# Fitting a nanobody to a leucine-rich helix

A helix that displays leucines and a phenylalanine around a glycine poses a problem of shape: these side chains cannot form hydrogen bonds, so a partner must recognize their contours. Such a site, edged by asparagine, glutamate and serine, was the target here, on a response regulator receiver protein from Sediminispirochaeta.

Target sequence: MQTFILVEPNELFRLGLTLLFRSVGCEVFPVSSGGAAVALMYSREFYDGILMNSNLRTGVNAADAVSMIRSFSQVPILLFDATFHVRPYDSFCCESMPF

Starting nanobody: QVQLQESGGGLVQPGGSLRLSCAASGSTSGLFVLGWYRQAPGKQRELVAAIDILGYTYYADSVKGRFTISRDNAKNTVYLQMNSLKPEDTAVYYCTAFNFLSGETYWGQGTQVTVSS

Predicted structure:
């Protein structure tokens, strides 16, 4: 079973993504902020990846959250932007995307 | 822009049923998840039920087993069937939708549900 942290500030979208990933057999730990994602990473739980909205407006922004996580982990991180979701996947601008 | 119009609210006795409808119009491509929130006087708004584009559903614990959410994609309409209603279900019910193409959440104006003997 693949296990992900999901970082999405919008409650309804966060729930929708959680339902989607769980429907395909993934375990998802949804959080609303970059800081909460960093806190989960400190818990020493194993995660297969982090899915993070590139536009985190409150608290720690996405770039800083990635930098903090990279100081102690090489977990794969996928950044996404809801306003560009329909573009081809190779159009995502994410330095941490393994795909 | 997406417009959401609720209907079906009203006054009902405890133990009764109501069916809420929410019709979406406008730029409805990209509606990823639709749902219902409710807000009782003096309380915070809470998510009651949601349904995603694939048909998977969520229910708050307080309504699980009594409420059923469904959608009709041909009519761009989401429904909330509310059975075994209790006085604590009294609230304004708001239809909501997230559109992944716009990145925005849309809200209806709300419909009053009152459960009282």
């Amino acid at each position: 079973m693949q296990t992900f942290i999901l970082v999405e500030p919008n409650e309804l979208f966060r729930l929708g993504l959680t339902l989607l990933f769980r429907s395909v057999g993934c375990e998802v730990f949804p959080v609303s902020s970059g800081g909460a994602a960093v806190a989960l990473m400190y818990s020493r739980e194993f995660y297969d990846g982090i899915l993070m909205n590139s536009n985190l407006r409150t608290g720690v922004n996405a770039a800083d959250a990635v930098s903090m996580i990279r100081s102690f982990s090489q977990v794969p991180i996928l950044l996404f932007d809801a306003t560009f979701h329909v573009r081809p996947y190779d159009s995502f601008c994410c330095e941490s995307m393994p795909f | 822009q997406v417009q959401l119009q609720e209907s079906g609210g009203g006054l009902v006795q405890p133990g009764g049923s109501l069916r809420l409808s929410c019709a979406a119009s406008g730029s409805t491509s990209g509606l990823f998840v639709l749902g219902w929130y409710r807000q009782a006087p003096g309380k915070q708004r809470e998510l009651v039920a949601a349904i995603d584009i694939l048909g998977y559903t969520y229910y708050a614990d307080s309504v699980k087993g009594r409420f059923t959410i469904s959608r009709d994609n041909a009519k761009n309409t989401v429904y909330l069937q509310m059975n075994s209603l209790k006085p604590e279900d009294t609230a304004v019910y708001y239809c909501t939708a997230f559109n992944f193409l716009s990145g925005e959440t849309y809200w209806g104006q709300g419909t009053q549900v009152t459960v009282s003997s």

All structures, and every gain, loss or tie, were computed rather than measured. Numbering is sequential along each chain and follows no antibody scheme. Mutations were always in the nanobody, and each variant was built from and compared with the best design so far.

## Val33→Asp and Phe98→Ser

Val33 in CDR1 lay against target Leu12 and Gly16, and Phe98 in CDR3 covered target Asn10, Leu12 and Phe13. The pair was predicted to weaken binding and was discarded. No reliable complex emerged, but a carboxylate and a small hydroxyl side chain probably covered this nonpolar surface poorly.

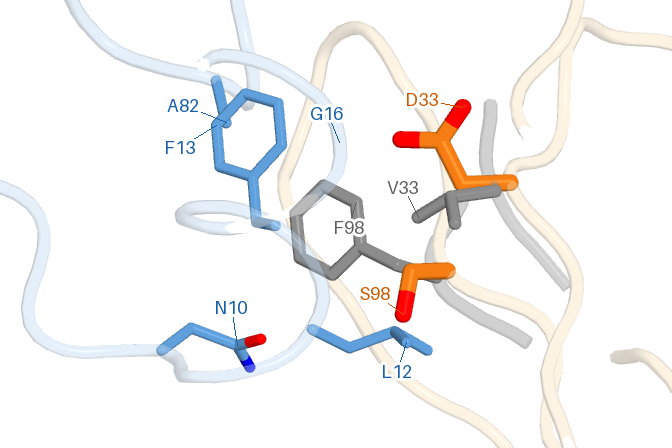
Val33→Asp and Phe98→Ser overlaid on the earlier pose, with old side chains gray, new ones orange, and target residues including Leu12, Phe13 and Gly16 blue. Dashes in these pictures mark polar contacts in a single prediction; the discussion ignores those that don't recur across predictions.

## Val33→Tyr and Tyr56→His

Val33 touched target Leu12 and Gly16, while Tyr56 in CDR2 reached target Ser23. This variant underperformed in silico and could not be placed with confidence. Tyrosine may have been too bulky at position 33, although the histidine could also have been responsible.

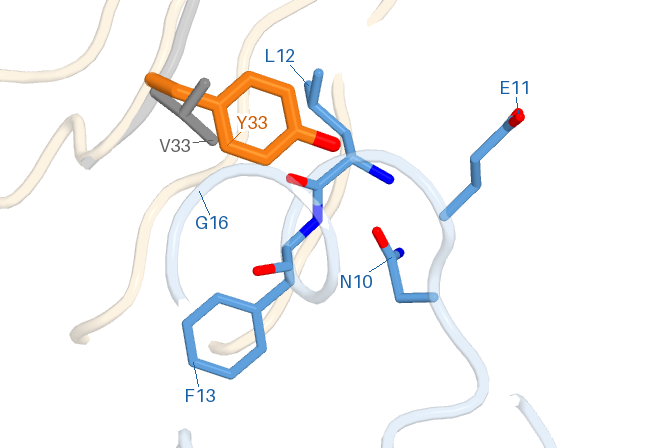
Val33→Tyr overlaid on the earlier pose near target Leu12, Phe13 and Gly16.

## Ala50→Asn

Ala50 in CDR2 grazed target Leu12 and Leu15. Predicted affinity was lower with asparagine. The binding geometry became uncertain, perhaps because a larger, polar amide found no hydrogen-bond partner between the leucines.

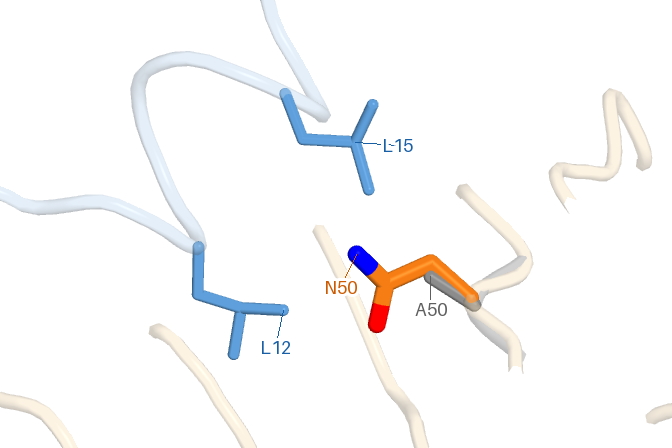
Ala50→Asn overlaid on the earlier pose beside target Leu12 and Leu15.

## Ser102→Thr

Ser102 in CDR3 brushed target Thr83. Predicted binding was essentially unchanged, and serine was retained. Threonine made no lasting contact, suggesting a peripheral position.

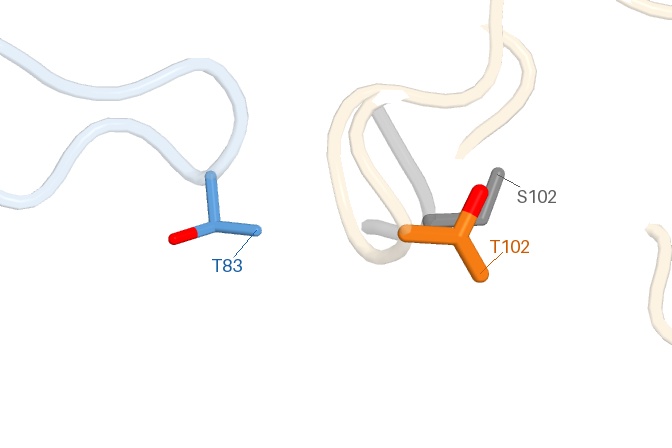
Ser102→Thr near target Thr83.

## Thr96→Ile

Thr96 in CDR3 rested against target Leu12. The isoleucine variant underperformed in silico and gave no dependable pose. Although isoleucine suits leucine chemically, its extra bulk or the missing hydroxyl may have disturbed the fit.

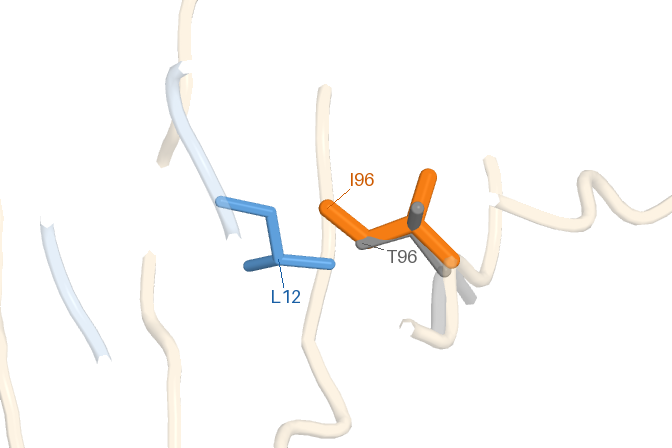
Thr96→Ile beside target Leu12.

## Val33→Ile and Tyr56→Val

Val33 still met target Leu12 and Gly16, and Tyr56 met target Ser23. These mutations were predicted to strengthen binding, and the variant replaced the starting nanobody as the best design so far. Ile33 added target Leu15 to valine's contacts, while Val56 settled on target Leu19. Unlike aspartate or tyrosine, isoleucine offered a modest nonpolar extension, which plausibly suited the leucines, but either mutation could explain the gain.

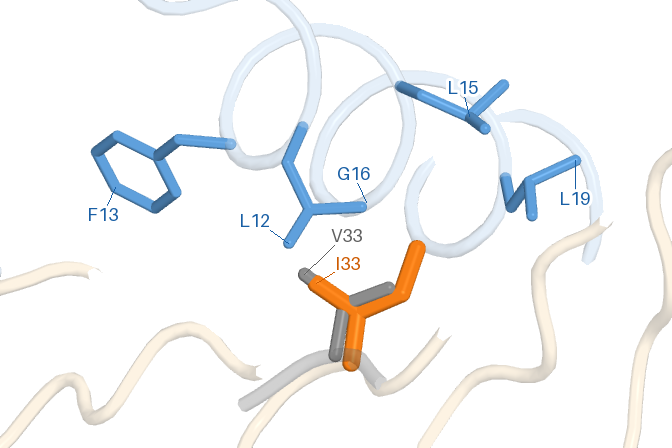
Val33→Ile among target Leu12, Leu15 and Gly16.

## Ile53→Asn, Leu54→Ile, Ser102→Thr and Thr105→Asn

In CDR2, Ile53 had no stable contact and Leu54 skimmed target Leu20 and Ser23. In CDR3, Ser102 brushed target Thr83 and Thr105 hydrogen-bonded to target Asn10. Predicted affinity held level, so the set was not kept. Asn105 preserved the hydrogen bond and the other new residues made no steady contact, which probably explained the tie.

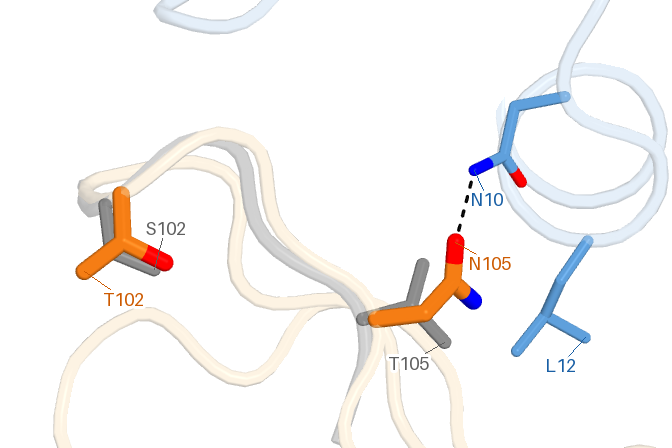
Thr105→Asn and Ser102→Thr with target Asn10 and Leu12.

## Val56→Leu and Phe100→Leu

Val56 lay on target Leu19, and Phe100 in CDR3 on target Phe84. The variant outperformed the best design so far in silico, and both mutations were carried forward. Leu56 stayed on target Leu19, whereas Leu100 turned to target Phe13. Concentrating nonpolar packing on the helix may have helped, as may the longer reach at position 56.

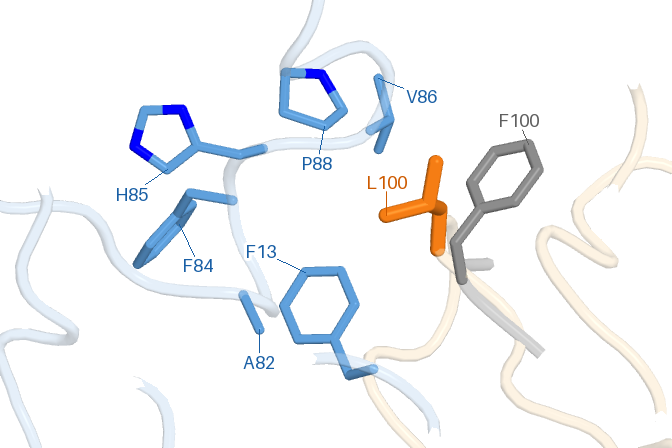
Phe100→Leu with target residues including Phe13 and Phe84.

## Phe32→Glu and Tyr58→Ile

Phe32 in CDR1 spanned target Phe13, Gly16, Leu17 and Leu20, and Tyr58 in CDR2 touched target Leu15. Predicted affinity was far lower, and no convincing complex formed. Glycine leaves a hollow on a helix that a ring can fill, so putting a charge in this oily recess was probably costly. The share due to Ile58 remained unknown.

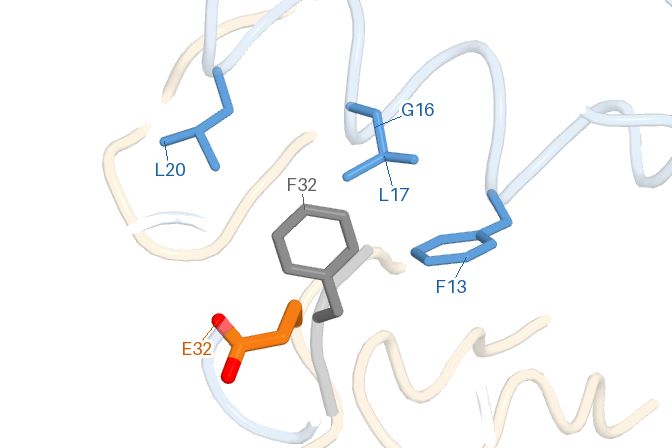
Phe32→Glu overlaid on the earlier pose against target Phe13, Gly16, Leu17 and Leu20.

## Asp52→Leu and Leu56→Ile

Asp52 in CDR2 lightly touched target Leu19 and Leu20, while Leu56 pressed on target Leu19. The pair was predicted to weaken binding. Leu52 reached target Leu12, Leu15 and Gly16, but Ile33 lost that glycine and Ile56 only grazed target Leu19. The new leucine may have competed for surface that was already covered.

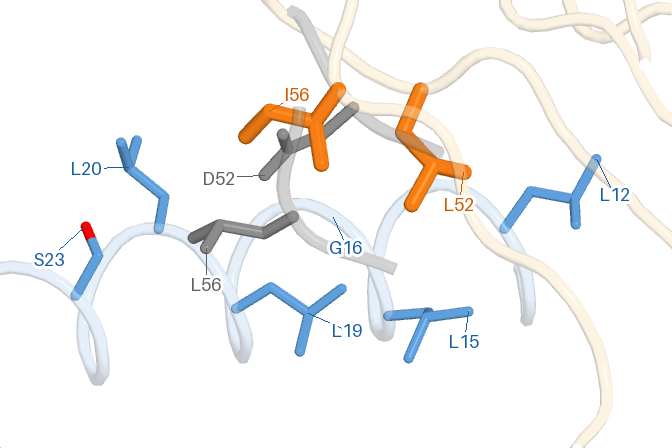
Asp52→Leu and Leu56→Ile along target Leu12, Leu15, Gly16 and Leu19.

## Leu56→Val, Tyr58→Arg, Phe98→Leu and Leu100→Phe

Leu56 and Tyr58 contacted target Leu19 and Leu15, respectively. Phe98 covered target Leu12 and Phe13, sharing the latter with Leu100. This variant underperformed badly in silico, and its placement was unresolved. It reversed an earlier favorable pair, removed the ring at 98 and introduced a charge at 58, any of which could have contributed.

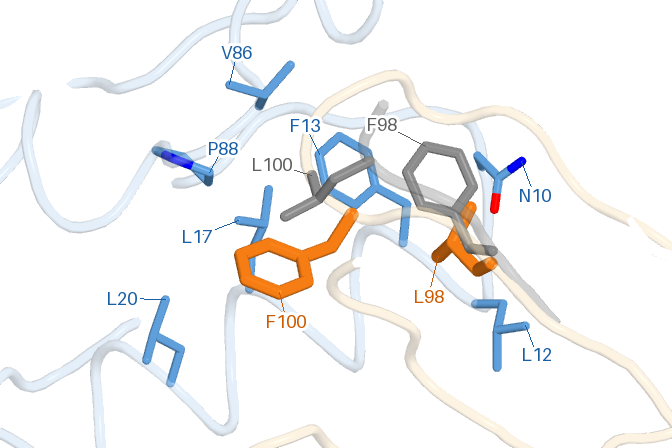
Leu100→Phe and Phe98→Leu overlaid on the earlier pose near target Leu12 and Phe13.

## Leu31→Ile, Ile53→Asn, Tyr58→Asp and Thr105→Asn

Leu31 in CDR1 and Ile53 lacked stable contacts, Tyr58 touched target Leu15, and Thr105 hydrogen-bonded to target Asn10. Predicted affinity was higher, and all four mutations were kept. Asp58 and Asn105 preserved their predecessors' contacts, Ile31 and Asn53 gained none, and Leu56 slipped off target Leu19. These contacts did not explain the improvement.

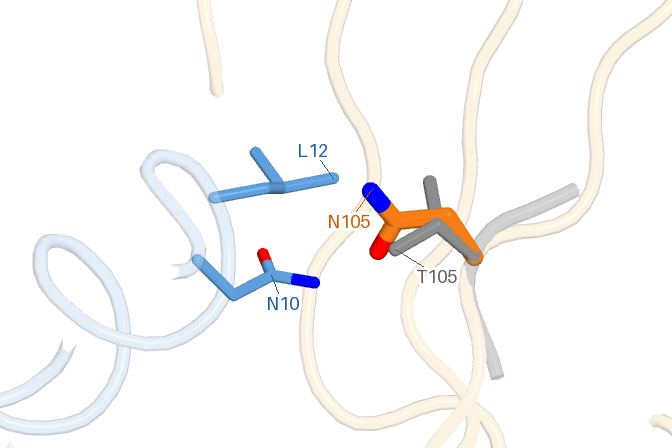
Thr105→Asn beside target Asn10 and Leu12.

## Asn99→Thr

Asn99 in CDR3 had no consistent partner on the target. The variant performed about equally in silico and was not adopted. Threonine found no partner either, suggesting that this side chain lay outside the interface.

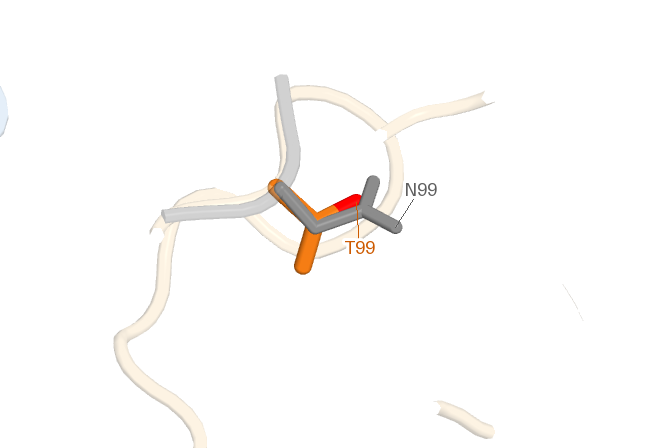
Asn99→Thr, with no target residue near enough to draw.

## Leu34→Ile

Leu34 in CDR1 made glancing contact with target Leu12. The mutation was predicted to strengthen binding and was retained. Ile34 had no steady target contact itself, but Leu56 regained target Leu19. The effect was probably indirect, with the β-branched side chain adjusting how nearby loops sat.

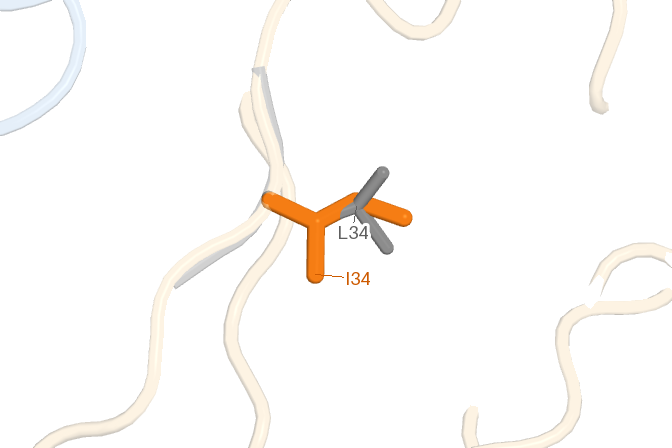
Leu34→Ile, with no target residue near enough to draw.

## Phe32→Trp and Ile33→Leu

Phe32 sat among target Phe13, Gly16, Leu17 and Leu20, and Ile33 against target Leu12, Leu15 and Gly16. Predicted affinity was much lower. Both replacements touched the same residues as before, so the contacts offered no explanation. A larger ring or a shifted branch point may have fitted less snugly.

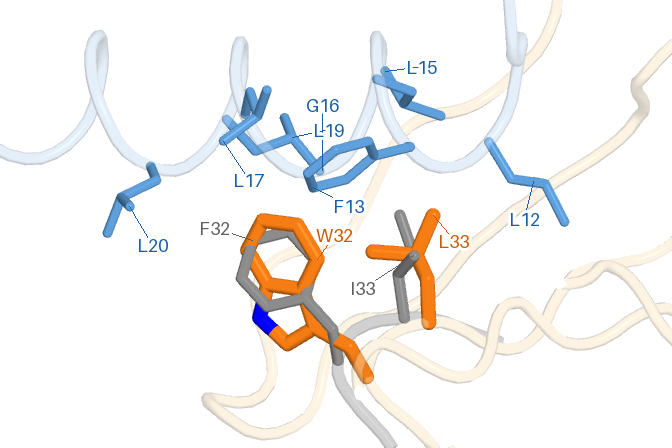
Phe32→Trp and Ile33→Leu against target residues including Leu12, Phe13, Gly16 and Leu20.

## Ala50→Gly, Asp52→Leu, Thr57→Lys and Phe98→Thr

In CDR2, Ala50 grazed target Leu12 and Leu15, while Asp52 and Thr57 brushed target Leu19. Phe98 covered target Asn10, Leu12 and Phe13. The set was predicted to weaken binding greatly.

Gly50 and Lys57 stayed marginal, Leu52 met target Gly16 and Leu19, and Thr98 kept only target Phe13. Framework Tyr37 gained packing and a backbone hydrogen bond with target Leu12, and Leu100 reached target Gly16, but Phe32 lost target Phe13, Gly16 and Leu17. The new contacts apparently could not replace the lost aromatic packing.

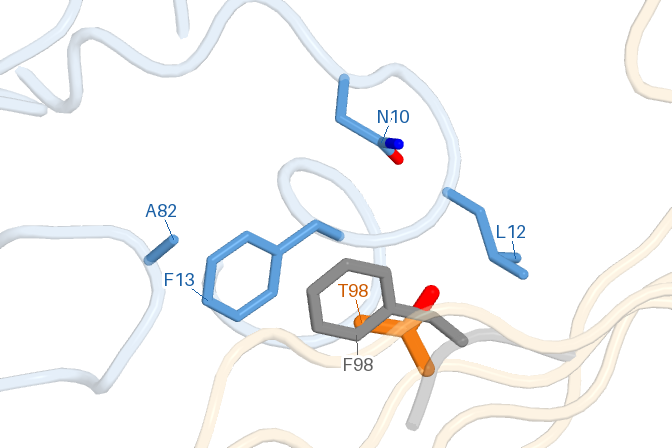
Phe98→Thr near target Asn10, Leu12 and Phe13.

## What this target wants from a binder

The best design overall combined Leu31→Ile, Val33→Ile, Leu34→Ile, Ile53→Asn, Tyr56→Leu, Tyr58→Asp, Phe100→Leu and Thr105→Asn. It far outperformed the starting nanobody in silico, with a confidently modelled interface.

Final sequence: QVQLQESGGGLVQPGGSLRLSCAASGSTSGIFIIGWYRQAPGKQRELVAAIDNLGLTDYADSVKGRFTISRDNAKNTVYLQMNSLKPEDTAVYYCTAFNLLSGENYWGQGTQVTVSS

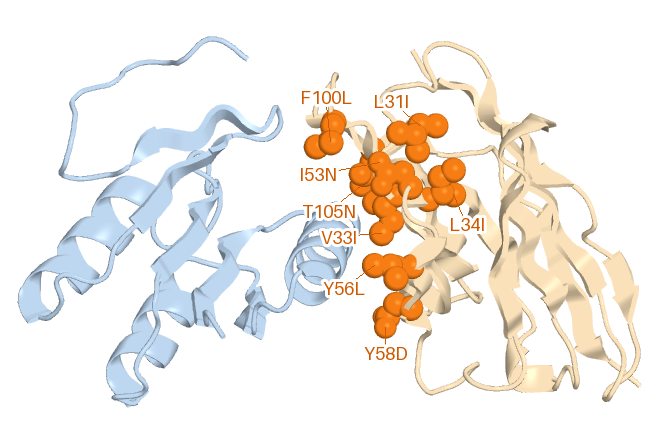
The final complex, with the target pale blue, the nanobody pale orange and side chains that differ from the start as orange spheres.

The predictions favored closely fitted nonpolar side chains along the helix. Phe32 covered target Phe13, Gly16, Leu17 and Leu20, and Phe98 covered target Asn10, Leu12 and Phe13. Around these rings, aliphatic residues suited the surface: Ile33 on target Leu12, Leu15 and Gly16, Leu56 on target Leu19, and Leu100 on target Phe13. Framework Leu47 and the compact Thr96 also enclosed target Leu12.

Polar groups were accommodated at the edge. Tyr37 hydrogen-bonded to target Glu11, either threonine or asparagine at 105 bonded to target Asn10, and Asp58 lay against target Leu15.

The predictions disfavored Asn50 and Ile96 individually. They also disfavored combinations that replaced Phe32 or Phe98, put aspartate, tyrosine or leucine at 33, or put leucine at 52. On this helix, matching shape appeared to matter more than adding bulk or hydrophobicity.